Mutating an antibody Fv against a head-closure protein

Target, the head-closure protein of an unclassified Caudoviricetes virus (residues unprefixed): MGNLYTSSFTVWPAGVTDPNYGDIIYNAPTVFKGLFRQGGNLKLTDPKGQEFLPTSTFWSNLEVIAGELFTPNNGDLILRGDHRSADNPASLGAQQIRGQTIEDNSMFGEPVDYIFGTK

Starting Fv (prefixes H: and L:, each chain numbered sequentially): VH: EVQLVESGGGLVQPGGSLRLSCAASGFTVSDYYMHWVRQAPGKGLEWVASINPYRGGTSYADSVKGRFTISADTSKNTAYLQMNSLRAEDTAVYYCARTAGPAGNIYEYGYAFAYWGQGTLVTVSS VL: DIQMTQSPSSLSASVGDRVTITCRASQSISSFLAWYQQKPGKAPKLLIYSASSLQSGVPSRFSGSRSGTDFTLTISSLQPEDFATYYCQQSIGLSSPITFGQGTKVEIK

Predicted complex (target, then binder):
Amino acid sequence: MGNLYTSSFTVWPAGVTDPNYGDIIYNAPTVFKGLFRQGGNLKLTDPKGQEFLPTSTFWSNLEVIAGELFTPNNGDLILRGDHRSADNPASLGAQQIRGQTIEDNSMFGEPVDYIFGTK
Amino acid sequence: EVQLVESGGGLVQPGGSLRLSCAASGFTVSDYYMHWVRQAPGKGLEWVASINPYRGGTSYADSVKGRFTISADTSKNTAYLQMNSLRAEDTAVYYCARTAGPAGNIYEYGYAFAYWGQGTLVTVSS
Amino acid sequence: DIQMTQSPSSLSASVGDRVTITCRASQSISSFLAWYQQKPGKAPKLLIYSASSLQSGVPSRFSGSRSGTDFTLTISSLQPEDFATYYCQQSIGLSSPITFGQGTKVEIK
Repeated sequence: MGNLYTSSFTVWPAGVTDPNYGDIIYNAPTVFKGLFRQGGNLKLTDPKGQEFLPTSTFWSNLEVIAGELFTPNNGDLILRGDHRSADNPASLGAQQIRGQTIEDNSMFGEPVDYIFGTK
Repeated sequence: EVQLVESGGGLVQPGGSLRLSCAASGFTVSDYYMHWVRQAPGKGLEWVASINPYRGGTSYADSVKGRFTISADTSKNTAYLQMNSLRAEDTAVYYCARTAGPAGNIYEYGYAFAYWGQGTLVTVSS
Repeated sequence: DIQMTQSPSSLSASVGDRVTITCRASQSISSFLAWYQQKPGKAPKLLIYSASSLQSGVPSRFSGSRSGTDFTLTISSLQPEDFATYYCQQSIGLSSPITFGQGTKVEIK
């Protein structure tokens, strides 16, 4: 049947505040192959150890479409689709990764899924 | 409430084909691993096939590899088992089943089957 | 493949008895073991997942435990509705196919 792993999303490593102007300096993004889900029953754990039900989840084996490979982490900005040329991800509605987990797929002979969730 | 309803069973000659359907309600098929498990008359449970909802990847018991194909159609919220080259030893009640938790939670629940349909009988006989 | 050796194959007990059923995995499956109850003509029903977690709606007289690769289902006080066949299932699903034990038929004297 169909392969549900057919979309992309963009991750910007957590930015820093410009010390002179207070403007946020965003890091260069990476576009990953994966998929995006809204809702569902998957619970994640935030950095404070609190469980939450993400509004959105992003699933990938970290195959890069554009940019440099890195492992996204809590606090990075994430947005569905290919936004490699965006100047201001926050203005596009990119949200912080608030929790993450890994799912083993070896029963199916497939790579591990990294799963990132937003609040 | 979660429900699974199998259909498509019946009498078929050896070498024949059948397609089983598992209509799901109360959840979205693409959020959960889906499975087929069979039980020959008077025998125990035998896992047959599973499908990964996010990748579409499949896994099969050795006894059915190359003959059976599991699939899912998200638009119909239905899983399928295409059975080809049927043999007498394929005679069984076929159940579809869903995992206890959604995909992404296998380290909490594993591949335990919390929901089952009522089964559909497949008889392979001359 | 991971073999699940279930024992006994059948047992007879009276209402109120404590009943134990064991299942041994041929290799480590961590705590990924499930227990099912099946009555004649019905689909199996999940009782226990992850070795010792009670599924919602299952009476508390059912419990599961693990010692290494040995797993036990216990019914603390057998009731008339507990007459059934019980199956263990390795639920780890890593590089190994899903497998069930051969079943234990519990008959009420």

All structures here are computed, and every gain or loss in binding is a prediction, not a measurement.

1. With the starting design as the reference, what do H:S30A, H:Y33I and H:Y107W do? Result: The modelled interface deteriorates sharply. In CDR-H1, H:S30 only grazes R37, but H:Y33 hydrogen-bonds to E103 and lies against F108. In CDR-H3, H:Y107 bonds to the D104 backbone. Losing both tyrosine hydroxyls may be costly, but the mutant cannot be placed reliably on the target, so its contacts are unknown.

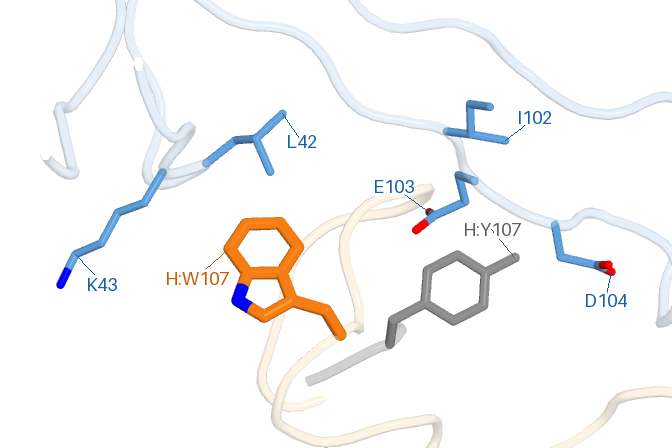
H:Y107W overlaid on the reference pose near I102, E103 and D104, with the old side chain gray, the new one orange and target residues blue. The close-ups each come from a single predicted structure, whose polar contacts are dashed; some don't hold up in repeat predictions, and the text doesn't count them.

2. How does the reference respond to H:N52D, H:A103P and L:L94S? Result: Its modelled interface deteriorates, and the binding geometry becomes uncertain. H:N52 in CDR-H2 bonds to N105 and rests on F108, so aspartate would put a charge beside that ring and near acidic E110. Proline restricts CDR-H3 where H:A103 skims L42, W59 and E103, while serine removes the CDR-L3 leucine that leans on D104. Any of these could contribute.

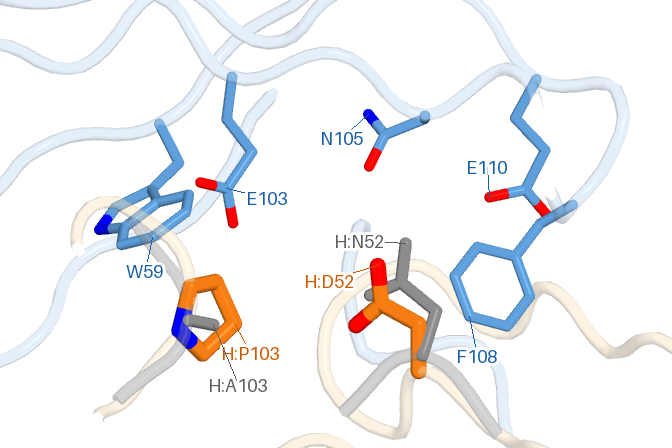
H:N52D and H:A103P overlaid on the reference pose, near W59, E103, N105 and F108.

3. What follows from H:T58D with H:G104Y? Result: A large deterioration of the modelled interface, with no dependable pose. H:T58 in CDR-H2 hardly reaches F108, whereas H:G104 hydrogen-bonds to E103 through its backbone. A tyrosine ring may crowd that close approach, although the added acid could also matter.

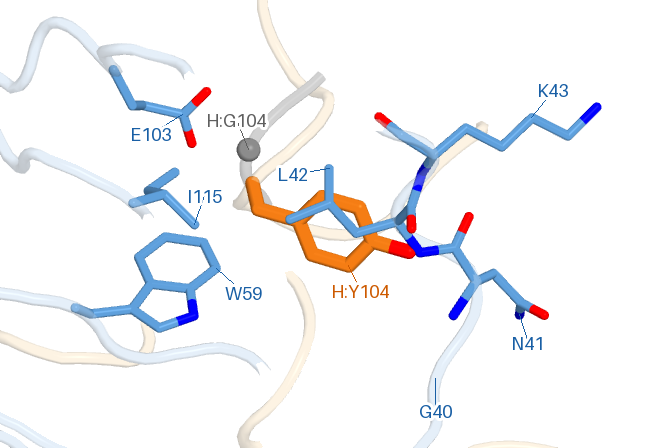
H:G104Y overlaid on the reference pose, among L42, W59 and E103.

4. What happens with H:R55K, H:A103P and H:Y111R? Result: The modelled interface deteriorates. H:R55 in CDR-H2 forms salt bridges with E110 and D113, and lysine keeps the charge but lacks the broad guanidinium group suited to spanning them. H:Y111R exchanges a CDR-H3 ring lying on M107 and F108 for a charge, and proline again replaces the lightly contacting H:A103. With the mutant's pose unresolved, these remain only possible causes.

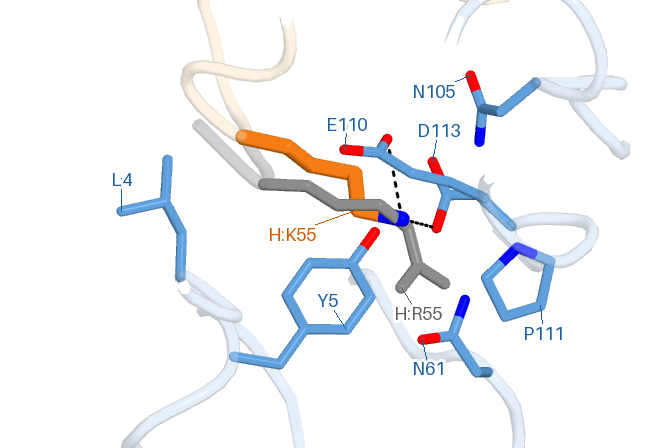
H:R55K with target residues including Y5, E110, P111 and D113.

5. What is the effect of H:Y107W with L:G93Y? Result: The modelled interface becomes far poorer, and no trustworthy pose emerges. Tryptophan cannot reproduce the hydroxyl of H:Y107 at D104, and tyrosine adds bulk where L:G93 in CDR-L3 pairs backbone to backbone with M107. Either large ring may fit badly.

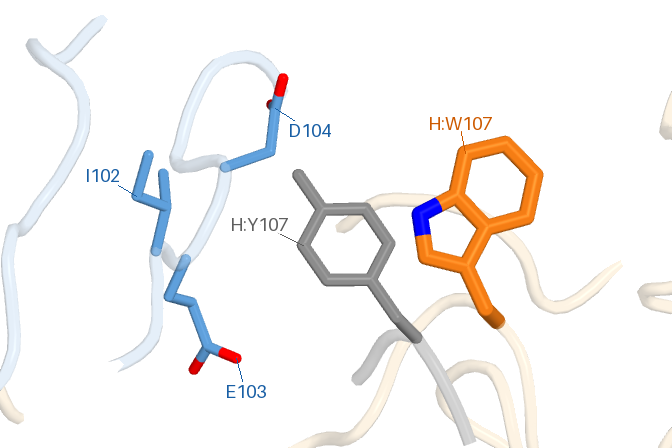
H:Y107W overlaid on the reference pose, beside I102, E103 and D104.

6. How does H:N52D fare alongside L:G93V? Result: The modelled interface deteriorates steeply. The mutations alter the amide that bonds to N105 and the glycine that pairs with M107, and the new contacts cannot be determined. H:N52D recurs from mutant 2, which suggests that a charge suits this site poorly without isolating it.

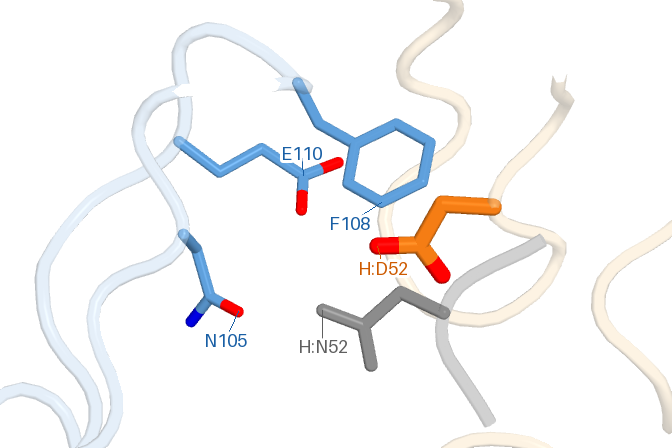
H:N52D beside N105, F108 and E110.

7. What comes of H:Y54K, H:G57S and H:A103D? Result: A severe deterioration leaves the modelled interface ill defined. H:Y54 in CDR-H2 lies against L35, R37 and W59, so lysine gives up an aromatic surface and brings a positive charge toward R37. Aspartate at H:103 would sit near E103, another pairing of like charges. H:G57 in CDR-H2 only brushes F108 and E110, and the serine's effect is unknown here.

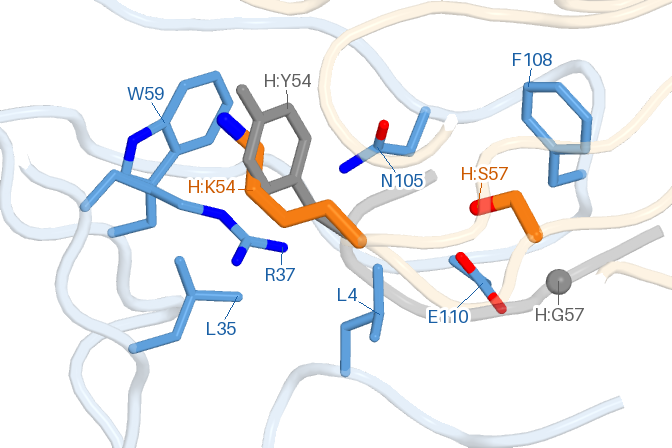
H:Y54K and H:G57S overlaid on the reference pose, near L35, R37, W59, F108 and E110.

8. What do H:N52P, L:G93V and L:L94H do together? Result: The modelled interface deteriorates greatly, and the Fv finds no reliable placement. Proline removes the H:N52 bond to N105 and may distort CDR-H2. The light-chain mutations alter neighbors whose backbones both bond to M107. Their separate effects cannot be told apart.

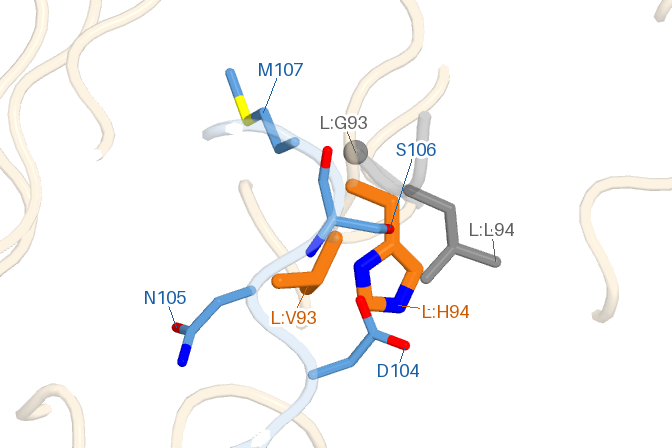
L:L94H and L:G93V overlaid on the reference pose, along D104, N105, S106 and M107.

9. What happens with H:Y54W and H:I106V? Result: The modelled interface improves, and this mutant becomes the reference. H:W54 keeps the tyrosine's contacts with L35 and R37 but not W59, and H:R55 no longer rests on Y5. In CDR-H3, H:V106 packs against E103 and bonds to it through the backbone, as isoleucine did. The broader indole may suit the leucine and arginine side chains, but the contacts do not explain the gain.

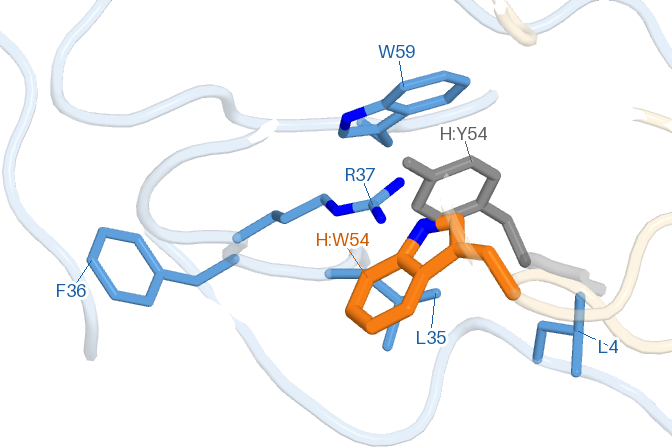
H:Y54W with L35, R37 and W59.

10. How does this reference respond to H:D31N and H:T58K? Result: Its modelled interface deteriorates drastically, leaving the pose in doubt. H:D31 in CDR-H1 forms a salt bridge with R37 and a hydrogen bond with N41, while H:T58 makes only glancing contact with M1 and F108. Asparagine can still hydrogen-bond but has no charge. The lost salt bridge is a plausible cause, though the lysine cannot be excluded.

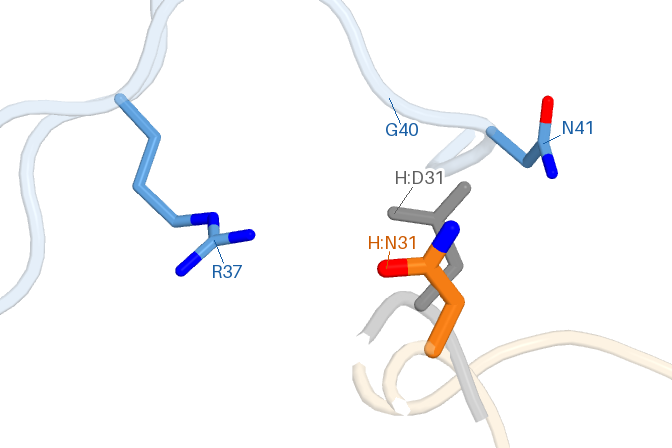
H:D31N near R37, G40 and N41.

11. What follows from H:A103V, H:Y107L and L:G93V? Result: The modelled interface improves, and all three mutations enter the reference. H:V103 packs against W59, which alanine only skimmed. H:Y107 scarcely touched E103 in the preceding reference, whereas leucine settles against I102 and D104. L:V93 trades the backbone bond with M107 for one with S106 and also meets D104. Elsewhere, H:S50 gains contact with M107 and H:V106 with D104, while H:S30 loses a bond to R37 and H:R55 loses a bond to Y5 and its packing against D113. Better nonpolar packing probably outweighs these losses. Valine at L:93 is evidently tolerated in this setting, despite mutants 6 and 8.

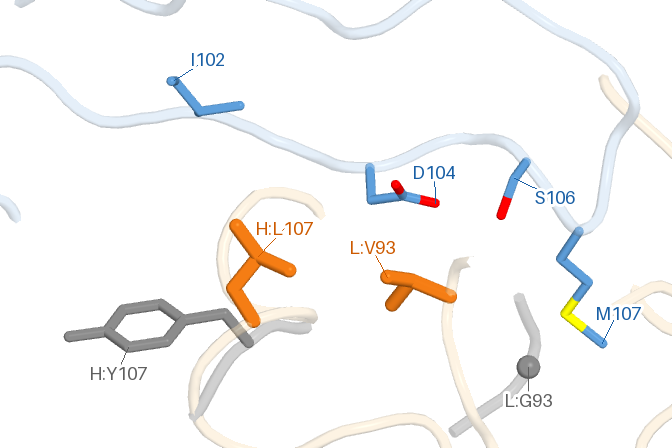
H:Y107L and L:G93V with I102, D104, S106 and M107.

12. What is the effect of H:S59I with H:P102F? Result: The modelled interface is much degraded and has no well-defined geometry. H:S59 in CDR-H2 bonds to the M107 backbone and nestles against M107 and F108, and isoleucine has no hydroxyl to offer. H:P102 rests on N41 and may help shape CDR-H3. Both sites may be too tight for larger nonpolar groups.

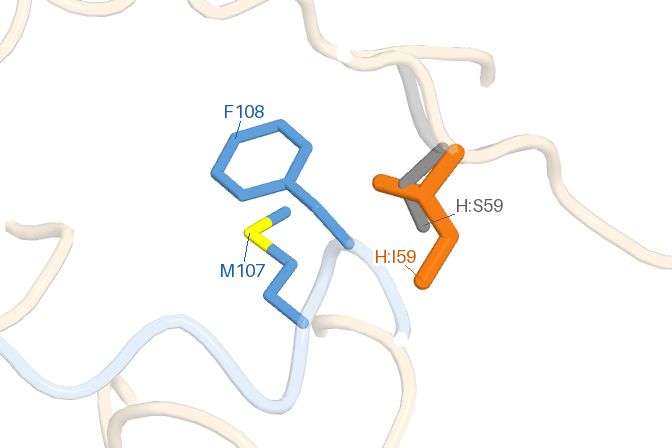
H:S59I overlaid on the reference pose, beside M107 and F108.

13. How do H:Y111V and L:S95T fare? Result: The modelled interface deteriorates heavily, and the mutant's placement is unreliable. H:Y111 covers M107 and F108, which valine is probably too short to do. L:S95 in CDR-L3 only brushes S106 and M107. The lost ring is the likelier cause and would fit mutant 4, but it is not tested alone.

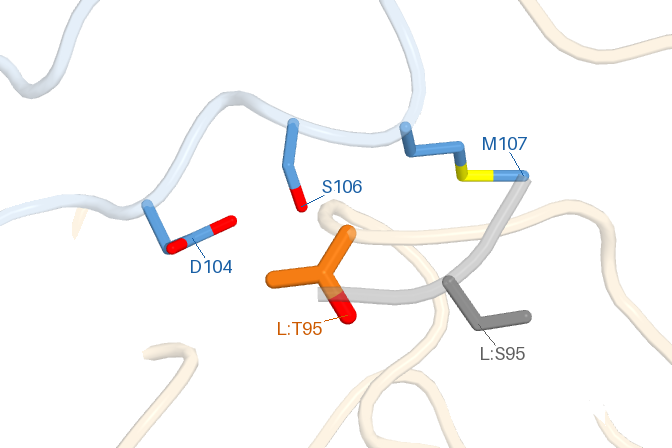
L:S95T overlaid on the reference pose, near D104, S106 and M107.

14. What comes of H:Y32V, H:G104D and L:L94M? Result: A major deterioration of the modelled interface, without a credible pose. In the reference, H:Y32 in CDR-H1 lightly touches N41, the L:L94 backbone bonds to S106, and the H:G104 backbone bonds to E103. Aspartate would bring both bulk and a negative charge close to that glutamate, which may be the main problem.

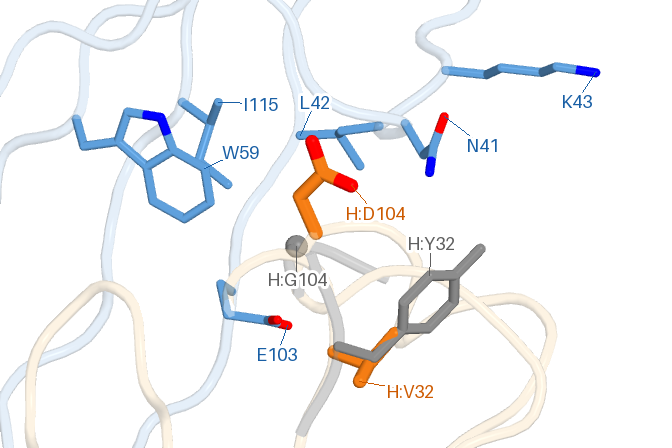
H:G104D and H:Y32V overlaid on the reference pose, near N41, L42, W59 and E103.

15. What do H:Y32Q, H:N52V and H:G104V do? Result: The modelled interface deteriorates sharply, and the pose is again uncertain. H:Y32 and H:N52 now make only light contact with N41 and F108, respectively, while H:G104 holds E103. Tyrosine, aspartate and valine at H:104 all accompany large losses, suggesting a need for glycine's small size or flexibility, although other mutations are present each time.

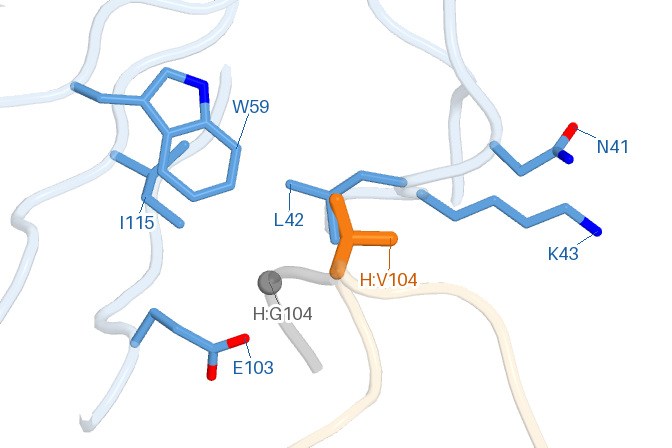
H:G104V overlaid on the reference pose, among L42, W59 and E103.

16. What happens with H:G57S, L:S91K and L:I92L? Result: The modelled interface improves, and the reference takes on all three mutations. H:S57 packs against F108 and hydrogen-bonds to E110, both of which glycine only brushed, so serine need not explain the loss in mutant 7. In CDR-L3, L:K91 reaches and bonds to S106, where serine had no lasting contact. L:92 makes no stable contact with either side chain. H:H35 and L:P97 now meet M107, while H:Y111 leaves F108 and L:V93 lets go of D104 and S106. The new hydrogen bonds plausibly contribute, though neither is isolated.

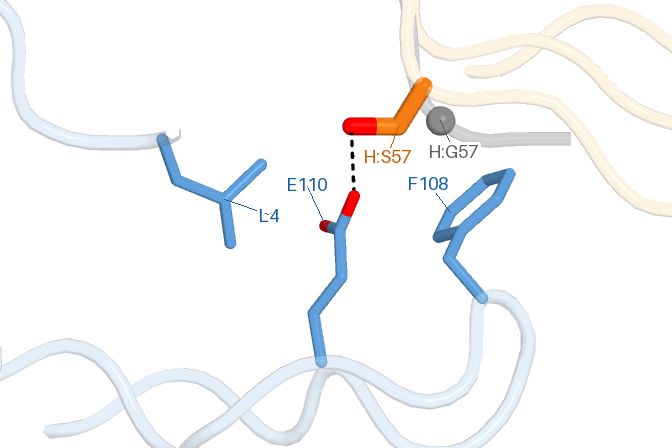
H:G57S with L4, F108 and E110.

The best design is mutant 16, which combines H:Y54W, H:G57S, H:A103V, H:I106V, H:Y107L, L:S91K, L:I92L and L:G93V. Its modelled interface is confidently placed and far better than that of the starting design.

Final Fv: VH: EVQLVESGGGLVQPGGSLRLSCAASGFTVSDYYMHWVRQAPGKGLEWVASINPWRGSTSYADSVKGRFTISADTSKNTAYLQMNSLRAEDTAVYYCARTAGPVGNVLEYGYAFAYWGQGTLVTVSS VL: DIQMTQSPSSLSASVGDRVTITCRASQSISSFLAWYQQKPGKAPKLLIYSASSLQSGVPSRFSGSRSGTDFTLTISSLQPEDFATYYCQQKLVLSSPITFGQGTKVEIK

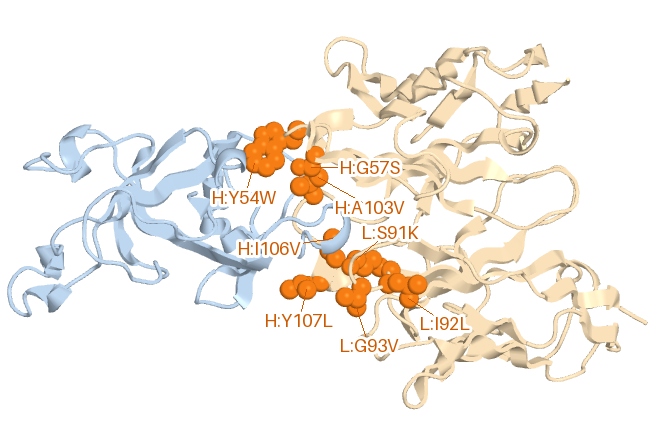
The whole final complex, with the target pale blue, the binder pale orange and the side chains that differ from the start as orange spheres.

What does this target want from a binder? The predictions favor enclosing its exposed M107 and F108. H:Y111, H:H35, L:P97 and L:I98 surround the methionine, while H:Y33, H:N52 and the small serines H:S50, H:S57 and H:S59 line the phenylalanine. They also favor a large aromatic at H:54 against L35, R37 and W59, and moderate aliphatic side chains at H:103 and H:107 for W59 and I102.

Among polar contacts, the predictions favor an acid at H:31 for R37, arginine at H:55 for E110 and D113, and a long hydrogen-bond donor at L:91 for S106. E103 is held by the H:Y33 hydroxyl and the CDR-H3 backbone from H:G104 to H:V106.

The predictions argue against side chains at H:104, replacing H:N52 or H:Y111, adding bulk at H:59 and H:102, and placing like charges near R37 or E103. Because every mutant carries several mutations, these preferences are inferred from combinations.